# Designing a Minibinder for the S-Protein Homolog from Maleae

The target is the S-protein homolog from Maleae.

Target sequence: MAASSSSLIRNSAFLLVLTFLVTVTSTARYVGALHIDVKLTNDLGAGLNLTVHCKSIEDLGVHVVPYNGFYNFTMDLSFFEVPPHYCQFKWKNVTYPWFLIYDQSRDWNLCRNYCPWSIKQQRLCMRTSNSGATKEHCYTWGS

Starting binder, the first parent: DNEEFEIYKNAFLNELAEKLEKLLDIDDIDEIIERLEKLAKKTEKYTKDNKDAMDEEDEDDDDYKLNKQFYNFFKEVASKLKKGIKKLEKLAQ

Predicted starting complex, target first:
């Protein structure tokens, strides 16, 4: 009888979860895979190469980006499982701490699926145009 | 605007369905509750983030209108998840 009480609880939980699942699937239309593109443009100035090192769960490697060039990476959109991405930036003898370049909570309402960053000597800025109007979100190094 | 809302709403619901489907294989009601609580917390964070974004925008701005649609959507989903969690907590007593 103790086993059948535990079985009844498990069956009730199963049915409740199944009801949620059916409700969600009958409401939702399938959409294809969506991606988030992060683009890092070297806006340091003529003659300055930007060294970019980005990582999340995996290390994305070190990339040298000429002035006006860019480095980009893509991740699958996920509302629940996108890990934060950090990047370290260097030029000449300047190196800054790892910067949180992508965080789903911060960035969801700013860039949706395309997050273009301009890397400047005094700050880095993300430009967005979700509603067609360009907005700029700037951060001081070390912030 | 409506197209962007529908695309991302459906992407969220597709992923939520995947998370819910995985719960069907779990026998431990306390683990089911824990996972649902994580989904609800994340949904509540999206609710708050869209509310905060709206507070920085003019009501006539297309960004305000879009963020309001997401706010109302995430708020409703979070409410349903929390109600389900309460029902499961009573079963676990």
């Amino acid at each position: 009888m103790a086993a059948s009480s535990s079985s009844l609880i498990r069956n009730s939980a199963f049915l409740l979860v199944l009801t949620f699942l059916v409700t969600v699937t009958s409401t939702a239309r399938y959409v294809g895979a969506l991606h988030i593109d992060v683009k890092l443009t070297n806006d340091l100035g003529a003659g300055l190469n930007l060294t970019v090192h980005c990582k999340s769960i995996e290390d994305l490697g070190v990339h040298v980006v000429p002035y006006n060039g860019f480095y980009n990476f893509t991740m699958d959109l996920s509302f629940f499982e996108v890990p934060p991405h950090y990047c370290q930036f260097k030029w000449k003898n300047v190196t800054y701490p790892w910067f949180l370049i992508y965080d789903q909570s911060r960035d969801w309402n700013l860039c949706r699926n395309y997050c273009p960053w301009s890397i400047k000597q005094q700050r880095l800025c993300m430009r967005t145009s979700n509603s067609g109007a360009t907005k700029e979100h700037c951060y001081t190094w070390g912030s | 605007d409506n197209e962007e809302f529908e695309i991302y709403k459906n992407a969220f619901l597709n992923e939520l369905a995947e998370k819910l489907e995985k719960l069907l294989d779990i026998d431990d009601i306390d683990e089911i509750i824990e996972r649902l609580e994580k989904l609800a917390k994340k949904t509540e964070k999206y609710t708050k983030d869209n509310k905060d974004a709206m507070d920085e925008e003019d009501e006539d701005d297309d960004d305000y209108k879009l963020n309001k649609q997401f706010y109302n959507f995430f708020k409703e989903v979070a409410s349903k998840l929390k109600k389900g969690i309460k029902k499961l907590e009573k079963l676990a007593q």

Every structure and every binding outcome below was computed; none was measured in an assay.

## 1. N50L

The first candidate carried N50L, on the binder's second helix. Following this mutation, the binder was predicted to bind the target as tightly as the parent, which was kept. N50 had sat near the target's W108 and N109 without making a firm contact. L50 packed against N109, and elsewhere binder D61 gained a salt bridge with target K135. The new leucine had mostly a polar neighbor, which may be why its extra bulk brought no predicted gain.

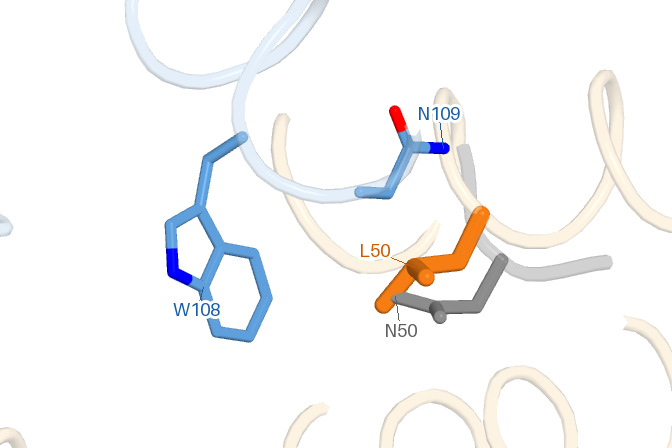
N50L in close-up, with the old side chain in gray, the new one in orange and target residues W108 and N109 in blue. These views use one predicted model apiece and draw its polar contacts as dashes; the discussion ignores those that don't recur across predictions.

## 2. L91Q

This candidate changed L91, near the end of the binder's third helix, to glutamine. L91Q vs. the parent, predicted binding: a tie, so the parent stayed. L91 had packed on the target's S12. Q91 only came near I9, S12 and A13. The lost contact was a small one, at the edge of the interface, and the model apparently did not depend on it.

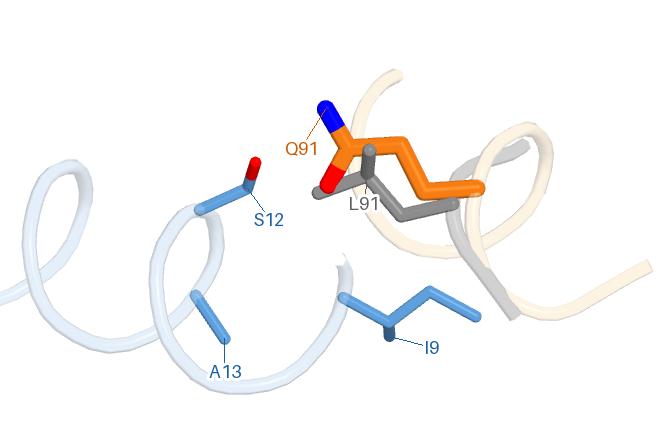
L91Q in close-up, with target residues I9, S12 and A13.

## 3. N14I

Here N14, on the binder's first helix, became isoleucine. The predicted interaction between the target and the N14I variant suffered, and the parent was retained. The N14 side chain had hydrogen-bonded to the backbone of the target's R29 and V31 and packed on Y30. I14 did neither, lying only loosely near A28 and Y30. A likely reason is that isoleucine cannot form side-chain hydrogen bonds, and here it found no good packing in exchange.

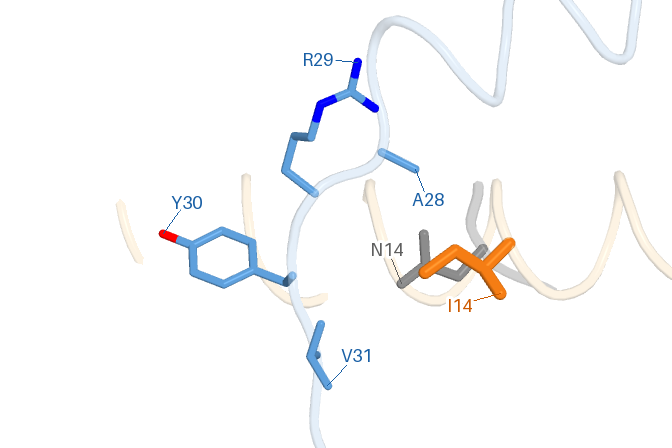
N14I in close-up, with target residues A28, R29, Y30 and V31.

## 4. Y8G

The next candidate replaced Y8, on the first helix, with glycine. Following Y8G, the binder was predicted to bind as tightly as the parent, which remained in place. That is surprising: Y8 had packed on the target's L34, L77, F79, W108 and R112, while G8 was merely close to F79. The contacts do not explain why so large a loss went unpunished.

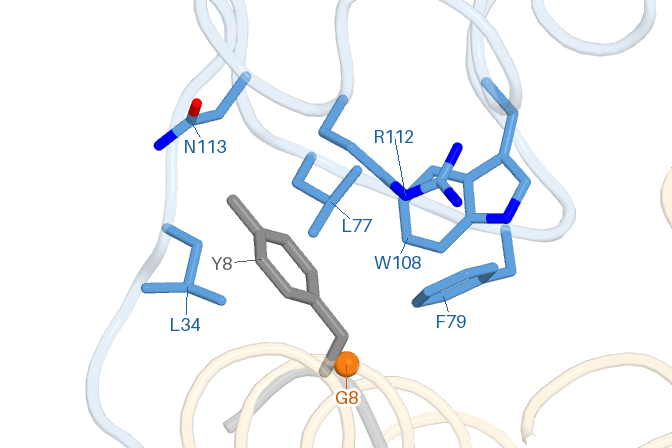
Y8G in close-up, with target residues L34, L77, F79, W108, R112 and N113.

## 5. N14M/D49N/G84F

This candidate combined three mutations, one on each binder helix: N14M, D49N and G84F. N14M/D49N/G84F vs. the parent, predicted binding: a clear advantage to the variant, which became the new parent.

M14 gave up the hydrogen bonds of N14 but packed on the target's Y30 and V31. D49 had hydrogen-bonded to S105 through its side chain and to N109 through its backbone; N49 instead bonded to the backbone of S105. G84 had only been near L16, whereas F84 packed on L16, V17 and F20. Added hydrophobic contact probably helped, but the three mutations were made together, so none can be credited alone.

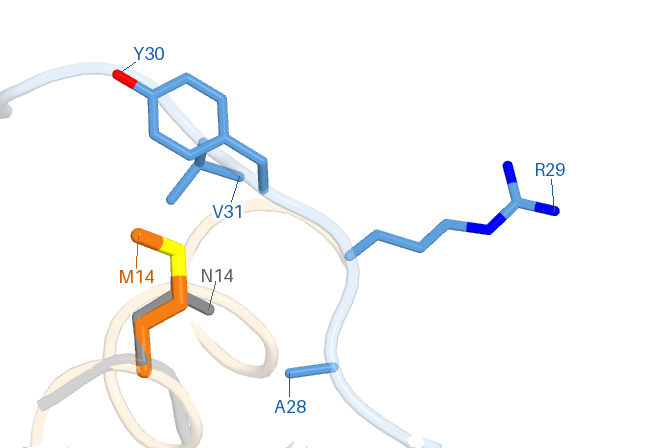
N14M in close-up, with target residues A28, R29, Y30 and V31.

## 6. Y46H

Y46, on the second helix, was changed to histidine. The predicted interaction between the target and the Y46H variant benefited, and this candidate became the parent. Both side chains hydrogen-bonded to the backbone of the target's F79 and packed on F79 and Q104, but H46 lost the packing on W108. Nearby, binder N49 now hydrogen-bonded to the S105 side chain and packed on it, and binder N67 gained a hydrogen bond to N109. Perhaps the smaller ring kept the essential contacts while letting its neighbors settle better.

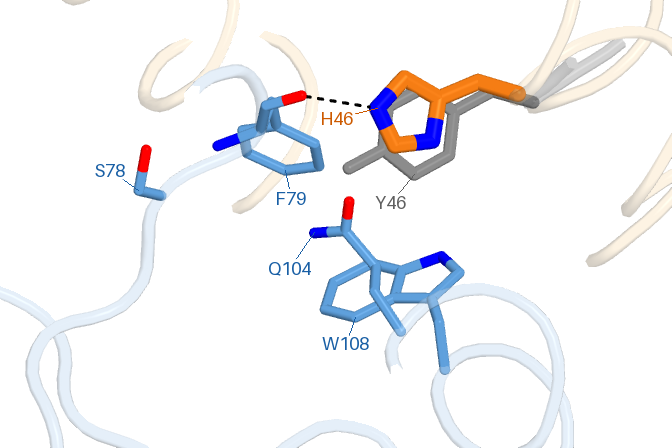
Y46H in close-up, with target residues S78, F79, Q104 and W108.

## 7. F12Y

F12, on the first helix, became tyrosine. Following F12Y, the binder was predicted to bind as tightly as the parent, which was kept. Both side chains packed on the target's F79 and F80. Tyrosine retains the aromatic ring, which probably accounts for the unchanged result; its added hydroxyl found no partner on the target.

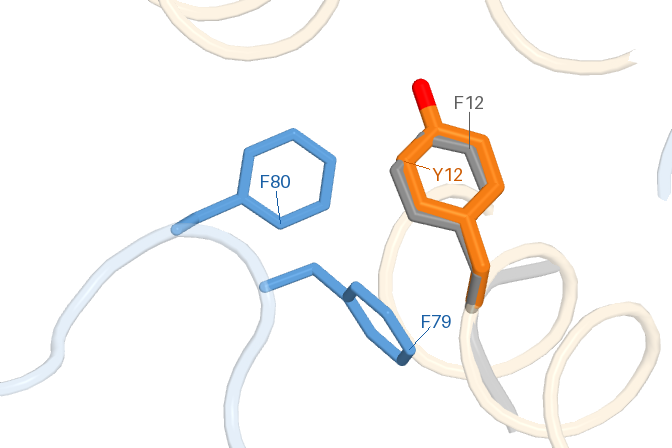
F12Y in close-up, with target residues F79 and F80.

## 8. I7M

This candidate swapped I7, on the first helix, for methionine. I7M vs. the parent, predicted binding: a tie, and the parent stayed. I7 and M7 both packed on the target's L34. The two side chains are hydrophobic and similar in size, so the exchange was presumably neutral for that reason.

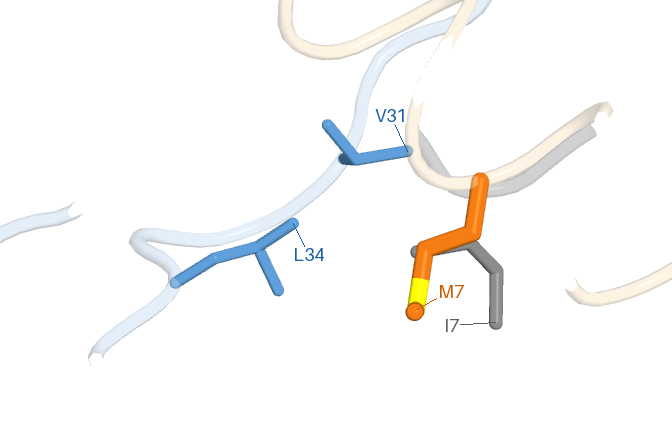
I7M in close-up, with target residues V31 and L34.

## 9. L91V

Position 91 was tried again, this time as valine. The predicted interaction between the target and the L91V variant was unaffected, and the parent was retained. In this parent L91 packed on the target's S12 and A13; V91 packed on I9 and S12. One modest contact replaced another, which fits the earlier tie with glutamine: this position seems tolerant.

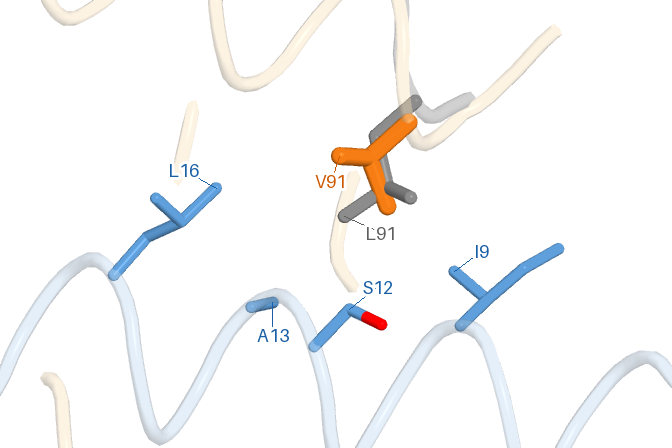
L91V in close-up, with target residues I9, S12, A13 and L16.

## 10. Y8F

Y8 was revisited as phenylalanine. Following Y8F, the binder was predicted to bind as tightly as the parent, which remained. F8 kept the packing on the target's L34, L77, F79 and W108 and added R112 and N113. The hydroxyl of Y8 had made no hydrogen bond to the target, so its removal probably cost nothing. The extra contacts earned nothing either, in keeping with the glycine result.

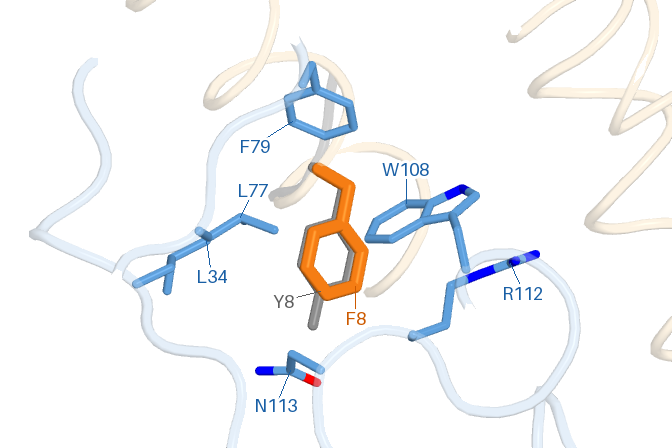
Y8F in close-up, with target residues L34, L77, F79, W108, R112 and N113.

## 11. L24A

L24, toward the end of the first helix, was cut down to alanine. L24A vs. the parent, predicted binding: a large advantage to the parent, which was kept. L24 had packed on the target's F14, V17 and L18. A24 reached none of them and was merely near R10. Binder N10, far along the same helix, also lost its contacts with R29 and V31. Alanine was probably too small to fill this hydrophobic site.

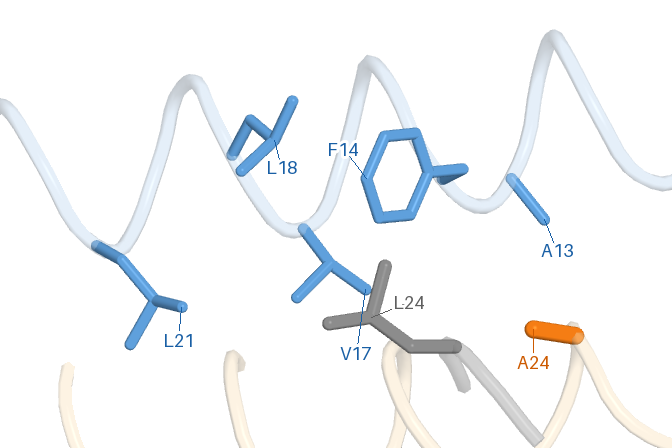
L24A in close-up, with target residues A13, F14, V17, L18 and L21.

## 12. D61N

D61, in the loop before the third helix, became asparagine. The predicted interaction between the target and the D61N variant was unaffected, and the parent stayed. D61 had hydrogen-bonded to the target's S131; N61 was close to it but made no such bond. A single polar contact at the rim was apparently dispensable.

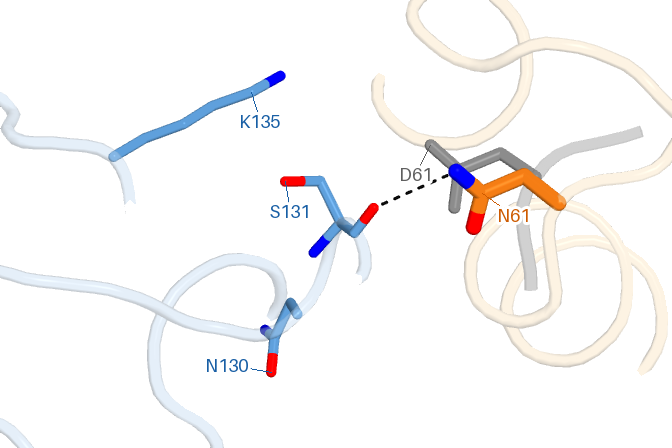
D61N in close-up, with target residues N130, S131 and K135.

## 13. D27L

In this candidate D27, in the loop after the first helix, became leucine. Following D27L, the binder was predicted to bind as tightly as the parent, which was retained. D27 had packed on the target's R10 and formed a salt bridge with it. L27 kept the packing but, being uncharged, lost the salt bridge. The remaining contact may have been enough to offset that loss.

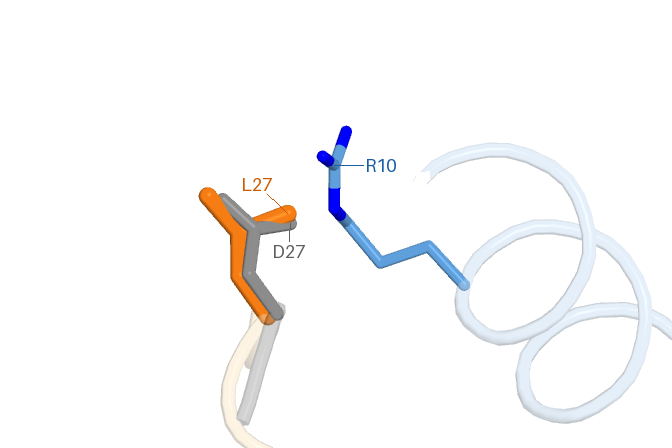
D27L in close-up, with target residue R10.

## 14. N10V

N10, on the first helix, was changed to valine. N10V vs. the parent, predicted binding: a large advantage to the parent, which was kept. The N10 side chain had hydrogen-bonded to the backbone of the target's R29 and packed on R29 and V31. V10 kept only V31. Binder M14 also lost its packing on Y30 and V31, and binder L13 its packing on A28. Valine cannot replace the side-chain hydrogen bond, which is the likeliest root of the drop.

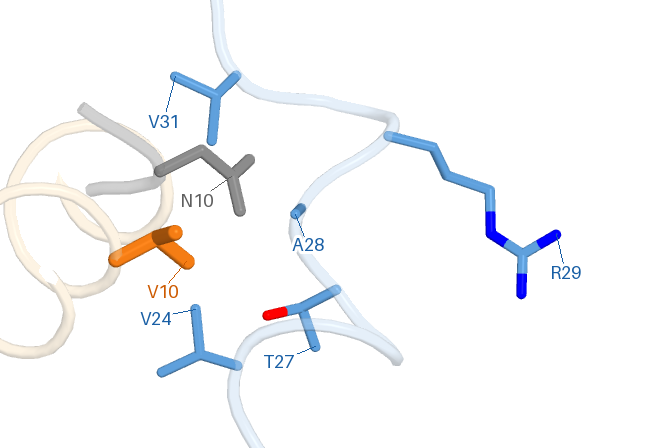
N10V in close-up, with target residues V24, T27, A28, R29 and V31.

## 15. L66I

L66, on the third helix, became isoleucine. The predicted interaction between the target and the L66I variant was unaffected, and the parent remained. Either side chain came near the target's R112 without a firm contact. With so little at stake, a swap between two similar hydrophobic residues would be expected to be neutral.

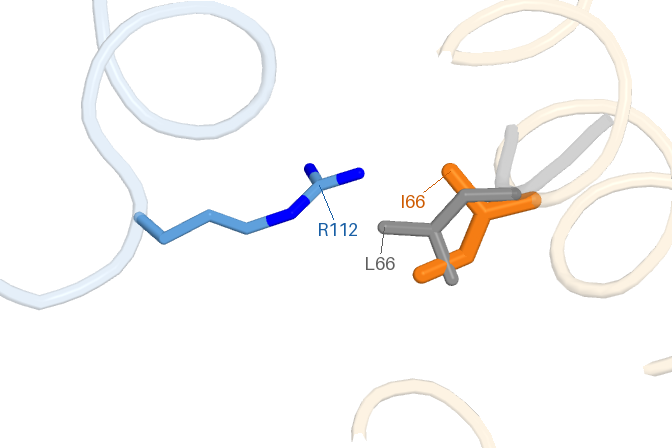
L66I in close-up, with target residue R112.

## 16. F12V/N67H/L91R

This candidate joined F12V, on the first helix, to N67H and L91R, on the third. Following F12V/N67H/L91R, the binder was predicted to bind less tightly than the parent, which was kept. V12 still packed on the target's F79 and F80. H67 kept the hydrogen bonds to N109 and R112 and packed on N109. R91 exchanged packing on S12 and A13 for a hydrogen bond to S12. Most contacts survived, so they do not explain the loss, and no one mutation can be blamed.

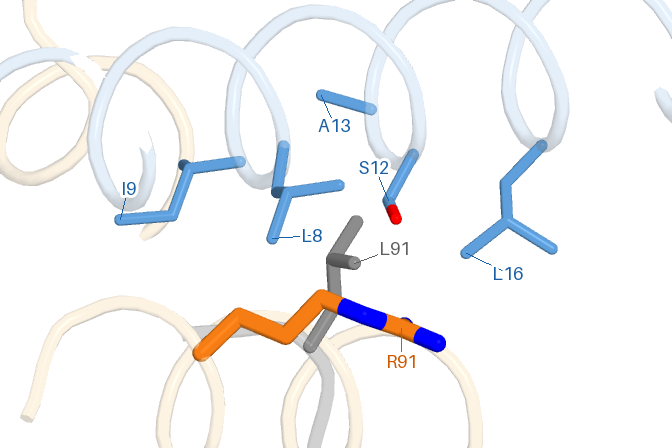
L91R in close-up, with target residues L8, I9, S12, A13 and L16.

## 17. L24K

L24 was tested once more, as lysine. L24K vs. the parent, predicted binding: a plain advantage to the parent, which stayed. K24 still packed on the target's F14 but lost V17 and L18; its backbone also hydrogen-bonded to R10. A charged side chain is probably a poor match for this hydrophobic site.

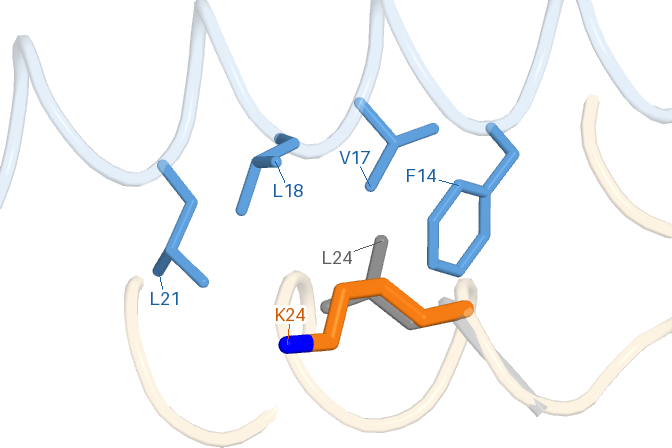
L24K in close-up, with target residues F14, V17, L18 and L21.

## The final design

The best candidate was the Y46H variant, which also carried N14M, D49N and G84F. Its predicted binding was far better than that of the starting binder.

Final binder: DNEEFEIYKNAFLMELAEKLEKLLDIDDIDEIIERLEKLAKKTEKHTKNNKDAMDEEDEDDDDYKLNKQFYNFFKEVASKLKKFIKKLEKLAQ

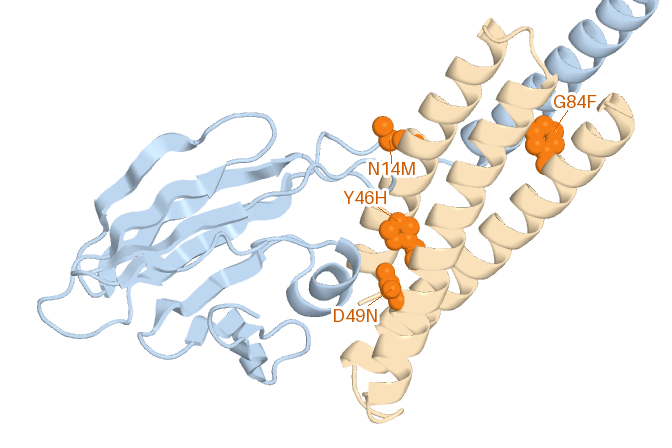
The whole final complex, with the target in pale blue, the binder in pale orange and the side chains that differ from the start as orange spheres.

## What this target wants from a binder

The predictions favor a first helix that is hydrophobic at one end and polar at a key point near the other. Position 24 should be a large hydrophobic residue, such as leucine, against the target's F14, V17 and L18; both alanine and lysine lost there. Position 10 should keep asparagine, which reaches the backbone of R29; valine was costly.

At position 14, isoleucine is best avoided. Methionine, packing on Y30 and V31, appeared in a successful combination, as did N49 near S105 and F84 against L16, V17 and F20. Their separate contributions remain unknown. Histidine at position 46, beside F79 and Q104, is better supported because it was tested alone.

Other positions look more forgiving. Position 8 tolerated even glycine, position 12 accepted tyrosine, and position 91 accepted glutamine or valine. Valine at 12 and arginine at 91 were seen only in a losing combination, so they call for caution rather than a ban. Single swaps at 7, 27, 50, 61 and 66 changed little.

The broader lesson is that counting contacts is not enough: what the predictions punished most was losing the right side chain at positions 10 and 24.